Side-chain replacements in a minibinder against a PRC-barrel protein

The target is a PRC-barrel domain-containing protein, possibly represented here by a single domain. Its site combines short strands and helices with the loops around them, and offers aromatic rings, exposed backbone and several basic side chains.

Target sequence: MVVNEREINSIVGLDAFTDKGFFCGKVSDVELDLSKFRLRTVIIDAAKGSYLASVVGDKKGVKVPFPMVQAVNDILIIKHIKHSVPDDIPDDDE

Starting binder, 73 residues with two helices facing the site: SEKIREIFRLALQVQLAHNRLMSELEDNFEREVEENPGVDEKALEAELKAKMEISTEIHDKIMEALKKALEAQ

Here is the predicted structure of the unmutated complex.
């Protein structure tokens, strides 16, 4: 099976935002699941001071599962990560 | 070709539509739990998983059809 690399590369380089409008960084790569003919992972370089950096650190190569991606057009939109944990109280954030 | 590009574009849009549906199902489940203290969460979660499984089965059939259309090019 042949994957059209040009269509996949149109995703690389897009600015990434959450569905609440918070900036994450820039898409640097994607991973494919060729056996299922679908995207598996989007790789995002988290921008310093961004929402994504606040979650995972300002680093390159953040792997975001493609099921979290909500839209791809001129920008990429991912589902905002929620911290709703009724039975887990974060000590460090208090 | 243009047909190959359109197949990949359609596959991407189908995958994105599925992702949004899954996100909506999860959001609805979370809202039901939050708004209804004492609800049977286990029953709601089973209902959620059943809906997600049906949707995933349909999604997989569509993606397989698109894969076969690509291979015919």
């Amino acid at each position: 099976m042949v994957v059209n690399e040009r269509e996949i590369n149109s995703i690389v380089g897009l600015d990434a935002f959450t569905d609440k409008g918070f900036f994450c960084g820039k898409v640097s790569d994607v991973e494919l699941d060729l056996s299922k003919f679908r995207l598996r992972t989007v790789i995002i370089d988290a921008a310093k001071g961004s929402y994504l950096a606040s979650v995972v650190g300002d680093k390159k190569g953040v792997k975001v599962p493609f099921p979290m991606v909500q839209a791809v057009n001129d920008i990429l939109i991912i589902k905002h990560i929620k911290h709703s944990v009724p039975d887990d109280i974060p000590d460090d954030d208090e | 070709s243009e047909k190959i590009r359109e197949i990949f574009r359609l596959a991407l849009q189908v995958q994105l539509a599925h992702n949004r549906l899954m996100s909506e199902l999860e959001d609805n489940f979370e809202r039901e739990v939050e708004e209804n203290p004492g609800v049977d969460e286990k029953a709601l979660e089973a209902e959620l998983k059943a809906k997600m499984e049906i949707s995933t089965e349909i999604h997989d059939k569509i993606m397989e059809a698109l894969k076969k259309a690509l291979e015919a090019q």

Nothing here is measured at the bench: all structures and binding changes are computed. Each round is built on and compared with the reference, the highest-ranking design up to that point.

Round 1 makes N19E/D27H, and computed binding goes down sharply. In the reference, binder N19 on the first helix hydrogen-bonds to the backbone of target F66 and V69 and rests against P67, while binder D27 forms a salt bridge with target K79. Glutamate cannot donate hydrogen bonds as an amide does, and histidine lacks the negative charge. Either loss could matter, but the variant has no reliable placement to inspect. The starting design remains the reference.

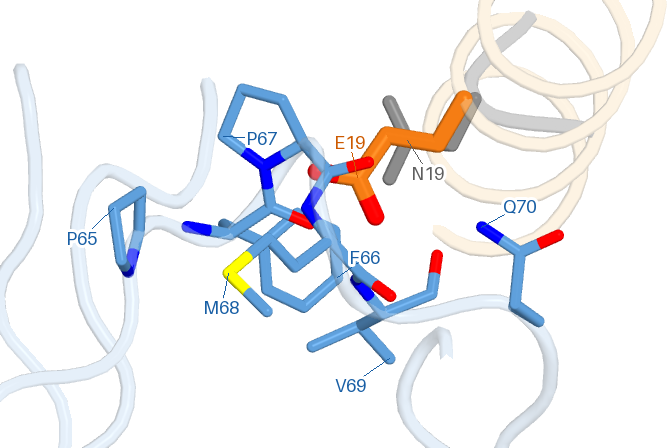
N19E near target F66, P67 and V69, with the variant laid onto the earlier pose; in close-ups the old side chain is gray, the new one orange and the target blue. The close-ups each come from a single predicted structure, whose polar contacts are dashed; some don't hold up in repeat predictions, and the text doesn't count them.

Round 2 tries F8K/E57K, which is predicted to bind far more weakly. Binder F8 lies against target N4 and F37, whereas E57 on the second helix has no lasting contact. The variant's position is uncertain. A charge in place of a greasy neighbor for F37 is a plausible cause, though the charge reversal at 57 may contribute. Neither is kept.

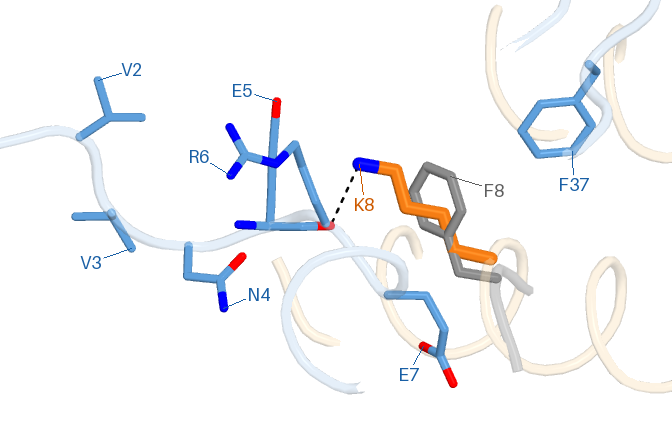
F8K beside target V3, N4, E7 and F37.

With Q13T/Q15V in round 3, predicted affinity is much lower, and the pair is dropped. Binder Q13 does not engage the target, but Q15 runs along target R38 and F66 and hydrogen-bonds to the backbone of L39. Valine is shorter and cannot make that bond. Both new residues are also beta-branched, which helices tolerate poorly, and no dependable complex emerges to separate these explanations.

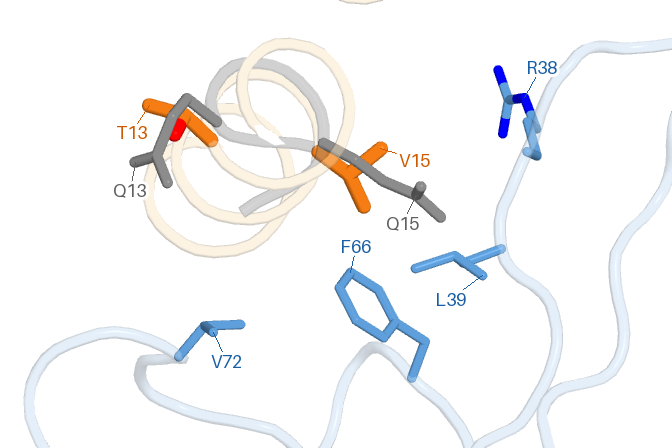
Q15V and Q13T with target R38, L39, F66 and V72.

Round 4 introduces F8L/Q13E/E45R, and the design ranks about the same. Binder L8 touches target N4 and F37 just as phenylalanine does, suggesting that this position does not need a ring. Binder positions 13 and 45 stay out of the interface before and after. The reference is unchanged.

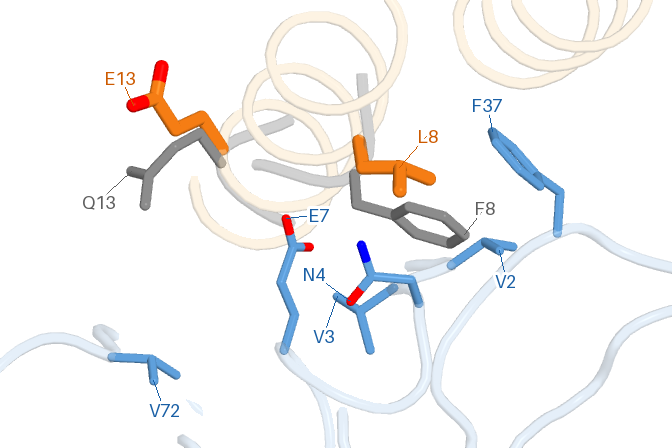
F8L and Q13E with target N4, F37 and V72.

In round 5, D27A/K67R, the modelled interaction gets weaker. Alanine gives up the salt bridge to target K79, although binder E26 picks up that lysine instead. On the second helix, R67 still leans on target F37 but loses the hydrogen bond from binder K67 to the backbone of target S35. Either polar loss may explain the decline, and both replacements are discarded.

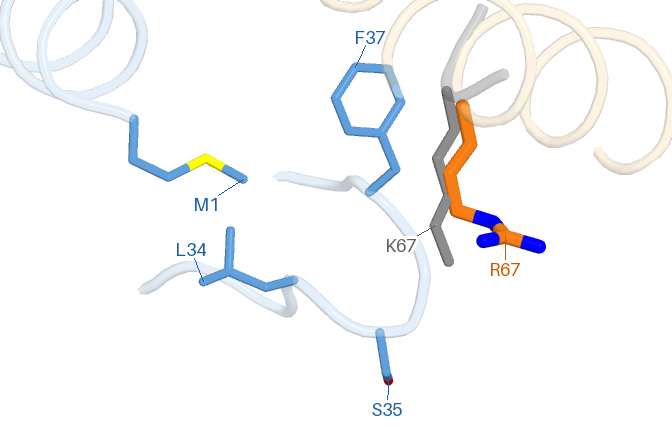
K67R near target L34, S35 and F37.

Round 6 brings N19F/K67F, and the design ranks far worse. Binder N19 bonds to the backbone of target F66 and V69, and binder K67 to that of S35. Phenylalanine can do neither, and its bulk may crowd the backbone that N19 approaches so closely. This is inference, since the variant finds no settled position. It is set aside.

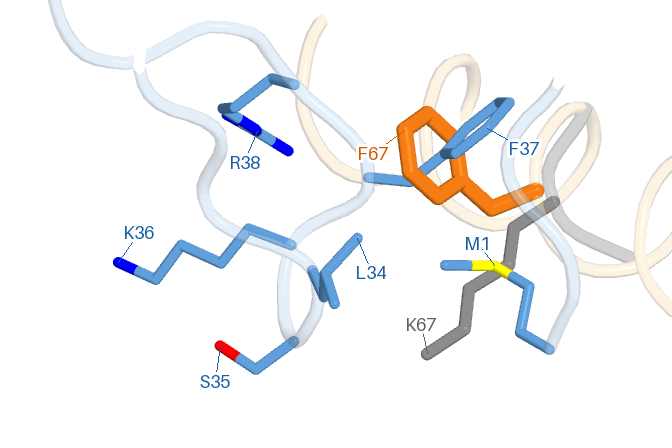
K67F near target S35, K36 and F37, with the variant laid onto the earlier pose.

Round 7 tests L16K alone, and computed binding drops steeply. Binder L16 nestles among target F66, V69, A71 and V72, a hydrophobic patch with nothing to neutralize a lysine. The variant cannot be placed with confidence, probably because burying a charge there is costly. Leucine stays.

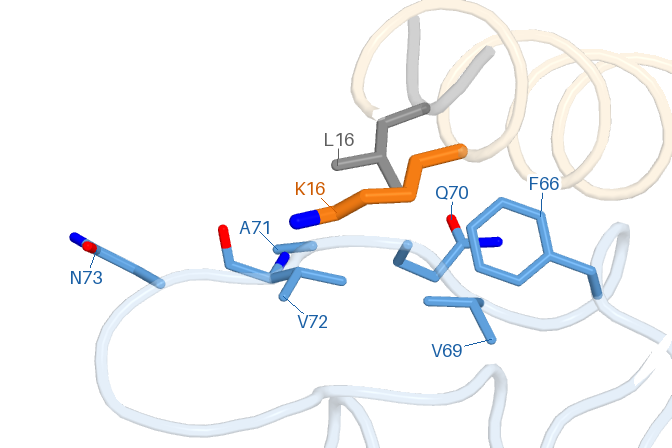
L16K among target F66, V69, A71 and V72, with the variant laid onto the earlier pose.

Round 8 makes the single replacement L70Y, which is predicted to bind more tightly. Binder L70, near the end of the second helix, touches only target F37. Tyrosine keeps that contact, extends to target M1 and hydrogen-bonds to the backbone of V2. A longer ring with a polar tip seems to suit this edge, where an aromatic residue adjoins the target's N-terminus. This design becomes the reference.

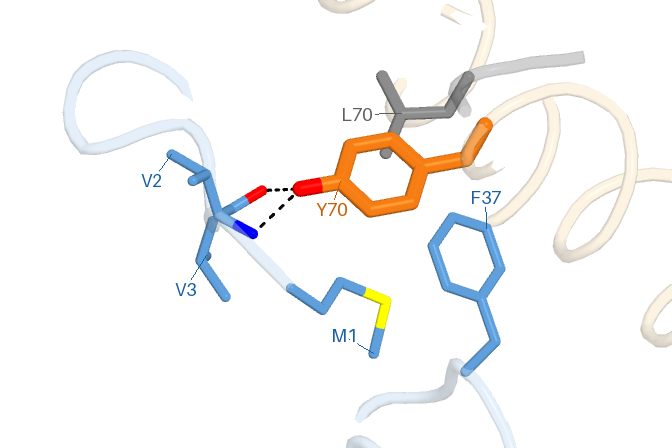
L70Y with target M1, V2, V3 and F37.

For R5W/Q15E/R20W in round 9, predicted affinity is far lower. Binder R5 sits near target R6, so removing it could ease repulsion. However, Q15E takes away the amide donor facing the backbone of target L39, and R20W replaces a side chain that lies along target Q70 and bonds to its backbone. With the complex poorly defined, the cost cannot be divided among them. None is retained.

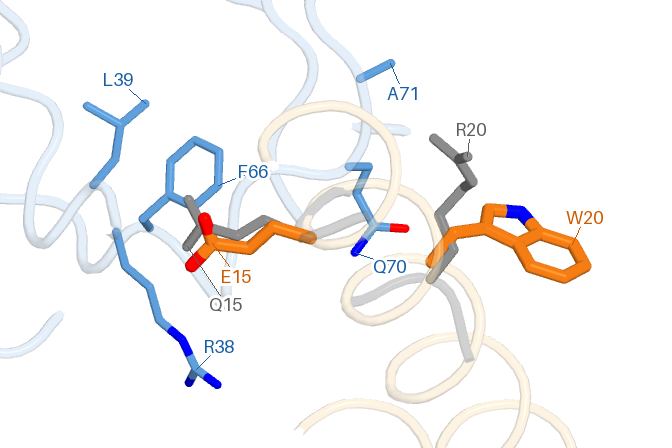
Q15E and R20W with target R38, L39, F66 and Q70.

Round 10 pairs L16V/K67E, and computed binding goes down. Binder V16 touches target Q70 and A71 but no longer reaches F66, V69 or V72, so it appears too short for the patch. Binder E67 lies against target K36 and F37 without the bond to S35. Elsewhere, binder L12 gains contact with target I11, while binder Q15 loses its packing against L39 and binder S23 its hydrogen bond to K79. The interface seems to shift, and the reference stands.

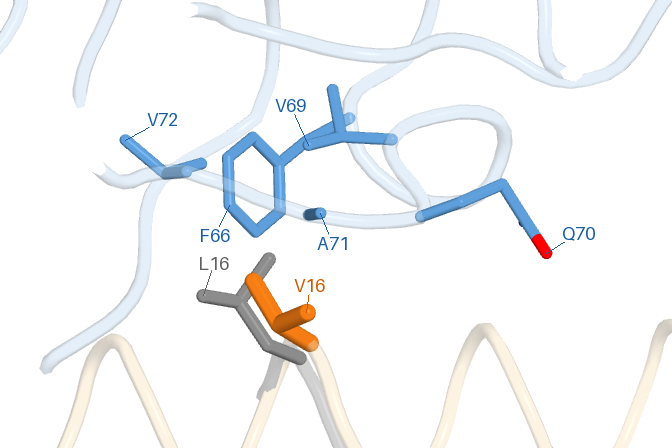
L16V with target F66, V69, Q70, A71 and V72.

The replacements in round 11 are L12A/Y70F, and the modelled interaction gets much weaker. Binder L12 contacts target F66, which alanine fails to reach. Binder F70 keeps target F37 but loses M1 and, lacking a hydroxyl, the bond to V2. The starting design manages without that bond too, which suggests that the loss at position 12 adds to the decline, though it is not isolated. Both are rejected.

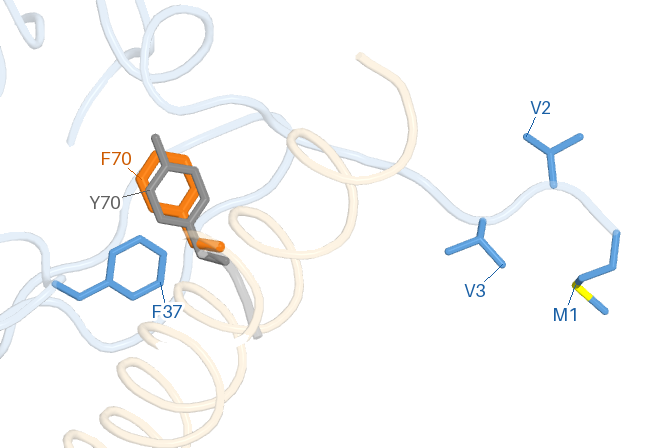
Y70F beside target M1, V2, V3 and F37.

Round 12 combines F8L/T56N, and the design ranks better. Binder L8 keeps target F37 but gives up the contacts F8 has with V3, N4 and E7, and binder Y70 loses M1. Neither threonine nor asparagine at binder position 56 engages the target. The contacts do not explain the gain, and since F8L is also part of the neutral round 4, it cannot take the credit alone. Both replacements enter the reference.

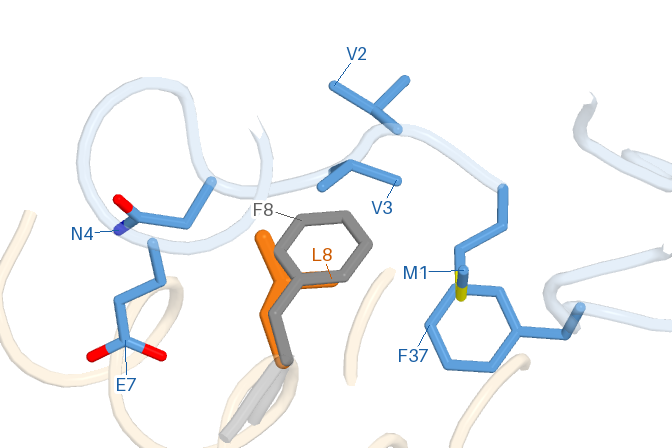
F8L with target V3, N4, E7 and F37.

Round 13 applies R5N/E30G, and predicted affinity is essentially unchanged. Binder R5 has no persistent contact in this reference, and N5 only grazes target N4, R6 and E7. Glycine removes the salt bridge between binder E30 and target K82, which may be worth little at the exposed rim. The pair is not carried forward.

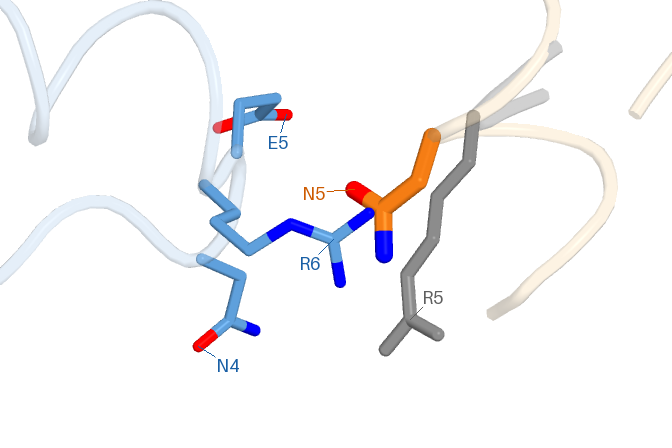
R5N near target N4, E5 and R6.

After A11E/Q15E in round 14, computed binding goes down a long way. Binder A11 sits against target F37, where a larger, charged side chain would be hard to accommodate. Q15E again removes the donor for the backbone of target L39, and any attraction to nearby R38 is apparently not enough to rescue the pair. No trustworthy arrangement is found, and the reference holds.

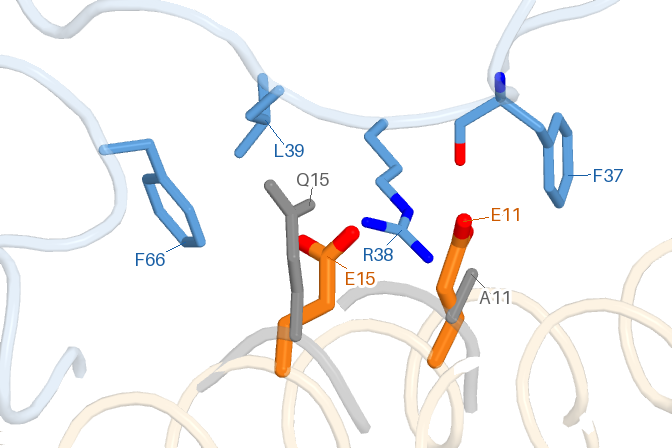
Q15E and A11E with target F37, R38, L39 and F66.

Round 15 makes E30Y by itself, and the modelled interaction stays about level. The salt bridge to target K82 disappears, and the tyrosine finds no regular partner. Together with round 13, this indicates that the bridge is dispensable. With nothing gained, binder E30 remains.

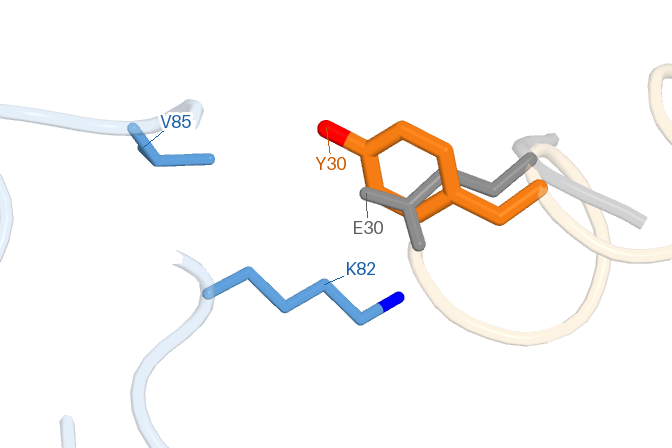
E30Y near target K82 and V85.

Round 16 tries K3V/P37G/M52Q, and predicted affinity is higher. These binder positions lie in the first helix, the connecting loop and the second helix, respectively, and none has a sustained target contact before or after. An effect on the binder's own fold is possible, but the contacts offer no explanation and no single replacement can be credited. All three join the reference.

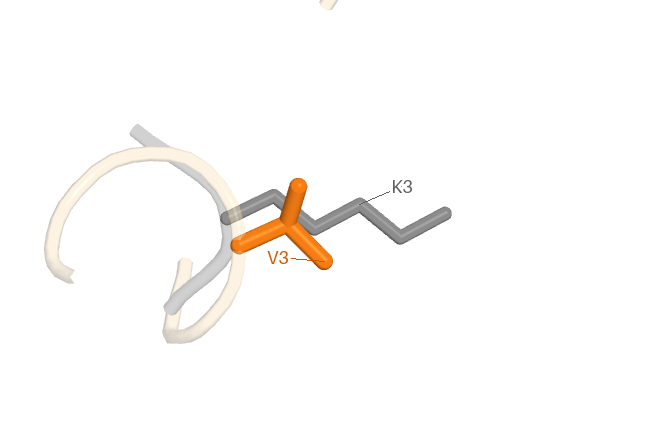
K3V, with no target residue close enough to be drawn.

In round 17, N19L alone is predicted to bind much more weakly. Leucine is close to asparagine in size but cannot hydrogen-bond to the backbone of target F66 and V69, and the variant has no well-defined binding position. Along with the glutamate and phenylalanine variants, this points to the amide as what binder position 19 needs. N19 is kept.

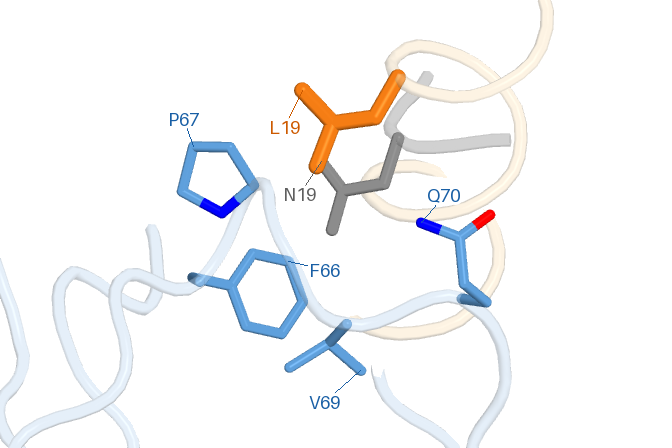
N19L with target F66, P67, V69 and Q70.

Round 18 introduces A11G/L21T, and the design ranks worse. Glycine removes the methyl group that binder A11 sets against target F37, while binder position 21 is out of contact either way. The lost packing may be responsible, but both replacements also tend to destabilize a helix. Neither is adopted.

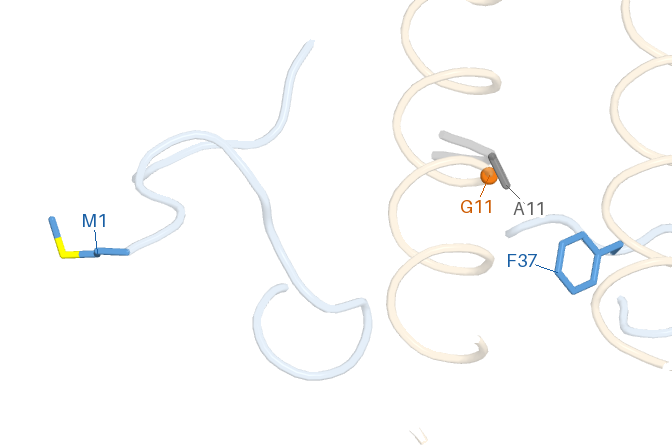
A11G near target M1 and F37.

With L8W/L16D/Y70M in round 19, computed binding falls heavily. In this reference, binder L8 touches target V2, V3 and F37, L16 fills the patch around F66 and V72, and Y70 rests on F37. The variant's placement is unreliable. Aspartate in the hydrophobic patch is the likeliest cause, given L16K, although the bulky tryptophan and the lost ring may add to it. The reference is retained.

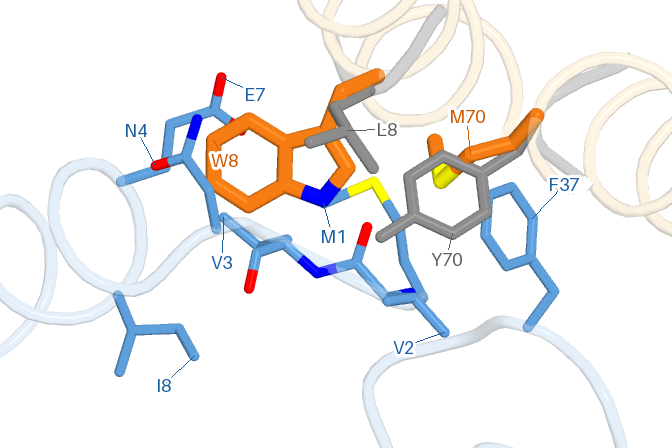
L8W and Y70M near target V2, V3 and F37, with the variant laid onto the earlier pose.

The best design overall comes from round 16 and carries K3V/F8L/P37G/M52Q/T56N/L70Y. It ranks far better than the start, with a confidently predicted interface, although binder Y70 now contacts only target F37.

Final sequence: SEVIREILRLALQVQLAHNRLMSELEDNFEREVEENGGVDEKALEAELKAKQEISNEIHDKIMEALKKAYEAQ

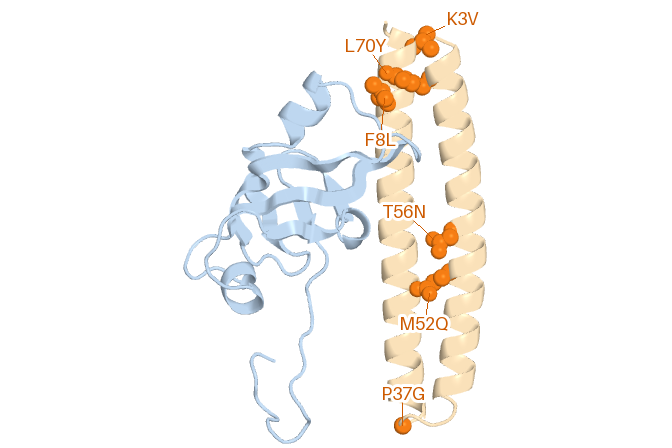
The final complex, target pale blue and binder pale orange, with side chains that differ from the start as orange spheres.

The predictions favor a binder that covers two hydrophobic areas and hydrogen-bonds to the backbone beside them. Around target F37, they favor a small alanine at binder position 11, leucine or phenylalanine at 8 and tyrosine at 70, with binder I7, M63 and L66 completing the cover. Around target F66, they favor leucines at 12 and 16, the latter reaching V69, A71 and V72.

For backbone bonds, the clearest preference is binder N19, facing target F66 and V69. Binder Q15 facing L39, K67 facing S35 and R20 facing Q70 also look worth keeping, although they are only replaced in combinations. Among salt bridges, binder D27 with target K79 may help, D60 with R38 is untested, and E30 with K82 is optional. The modelled results argue against charges in the hydrophobic areas, shortening the side chains that fill them, and giving up the amides at 15 and 19.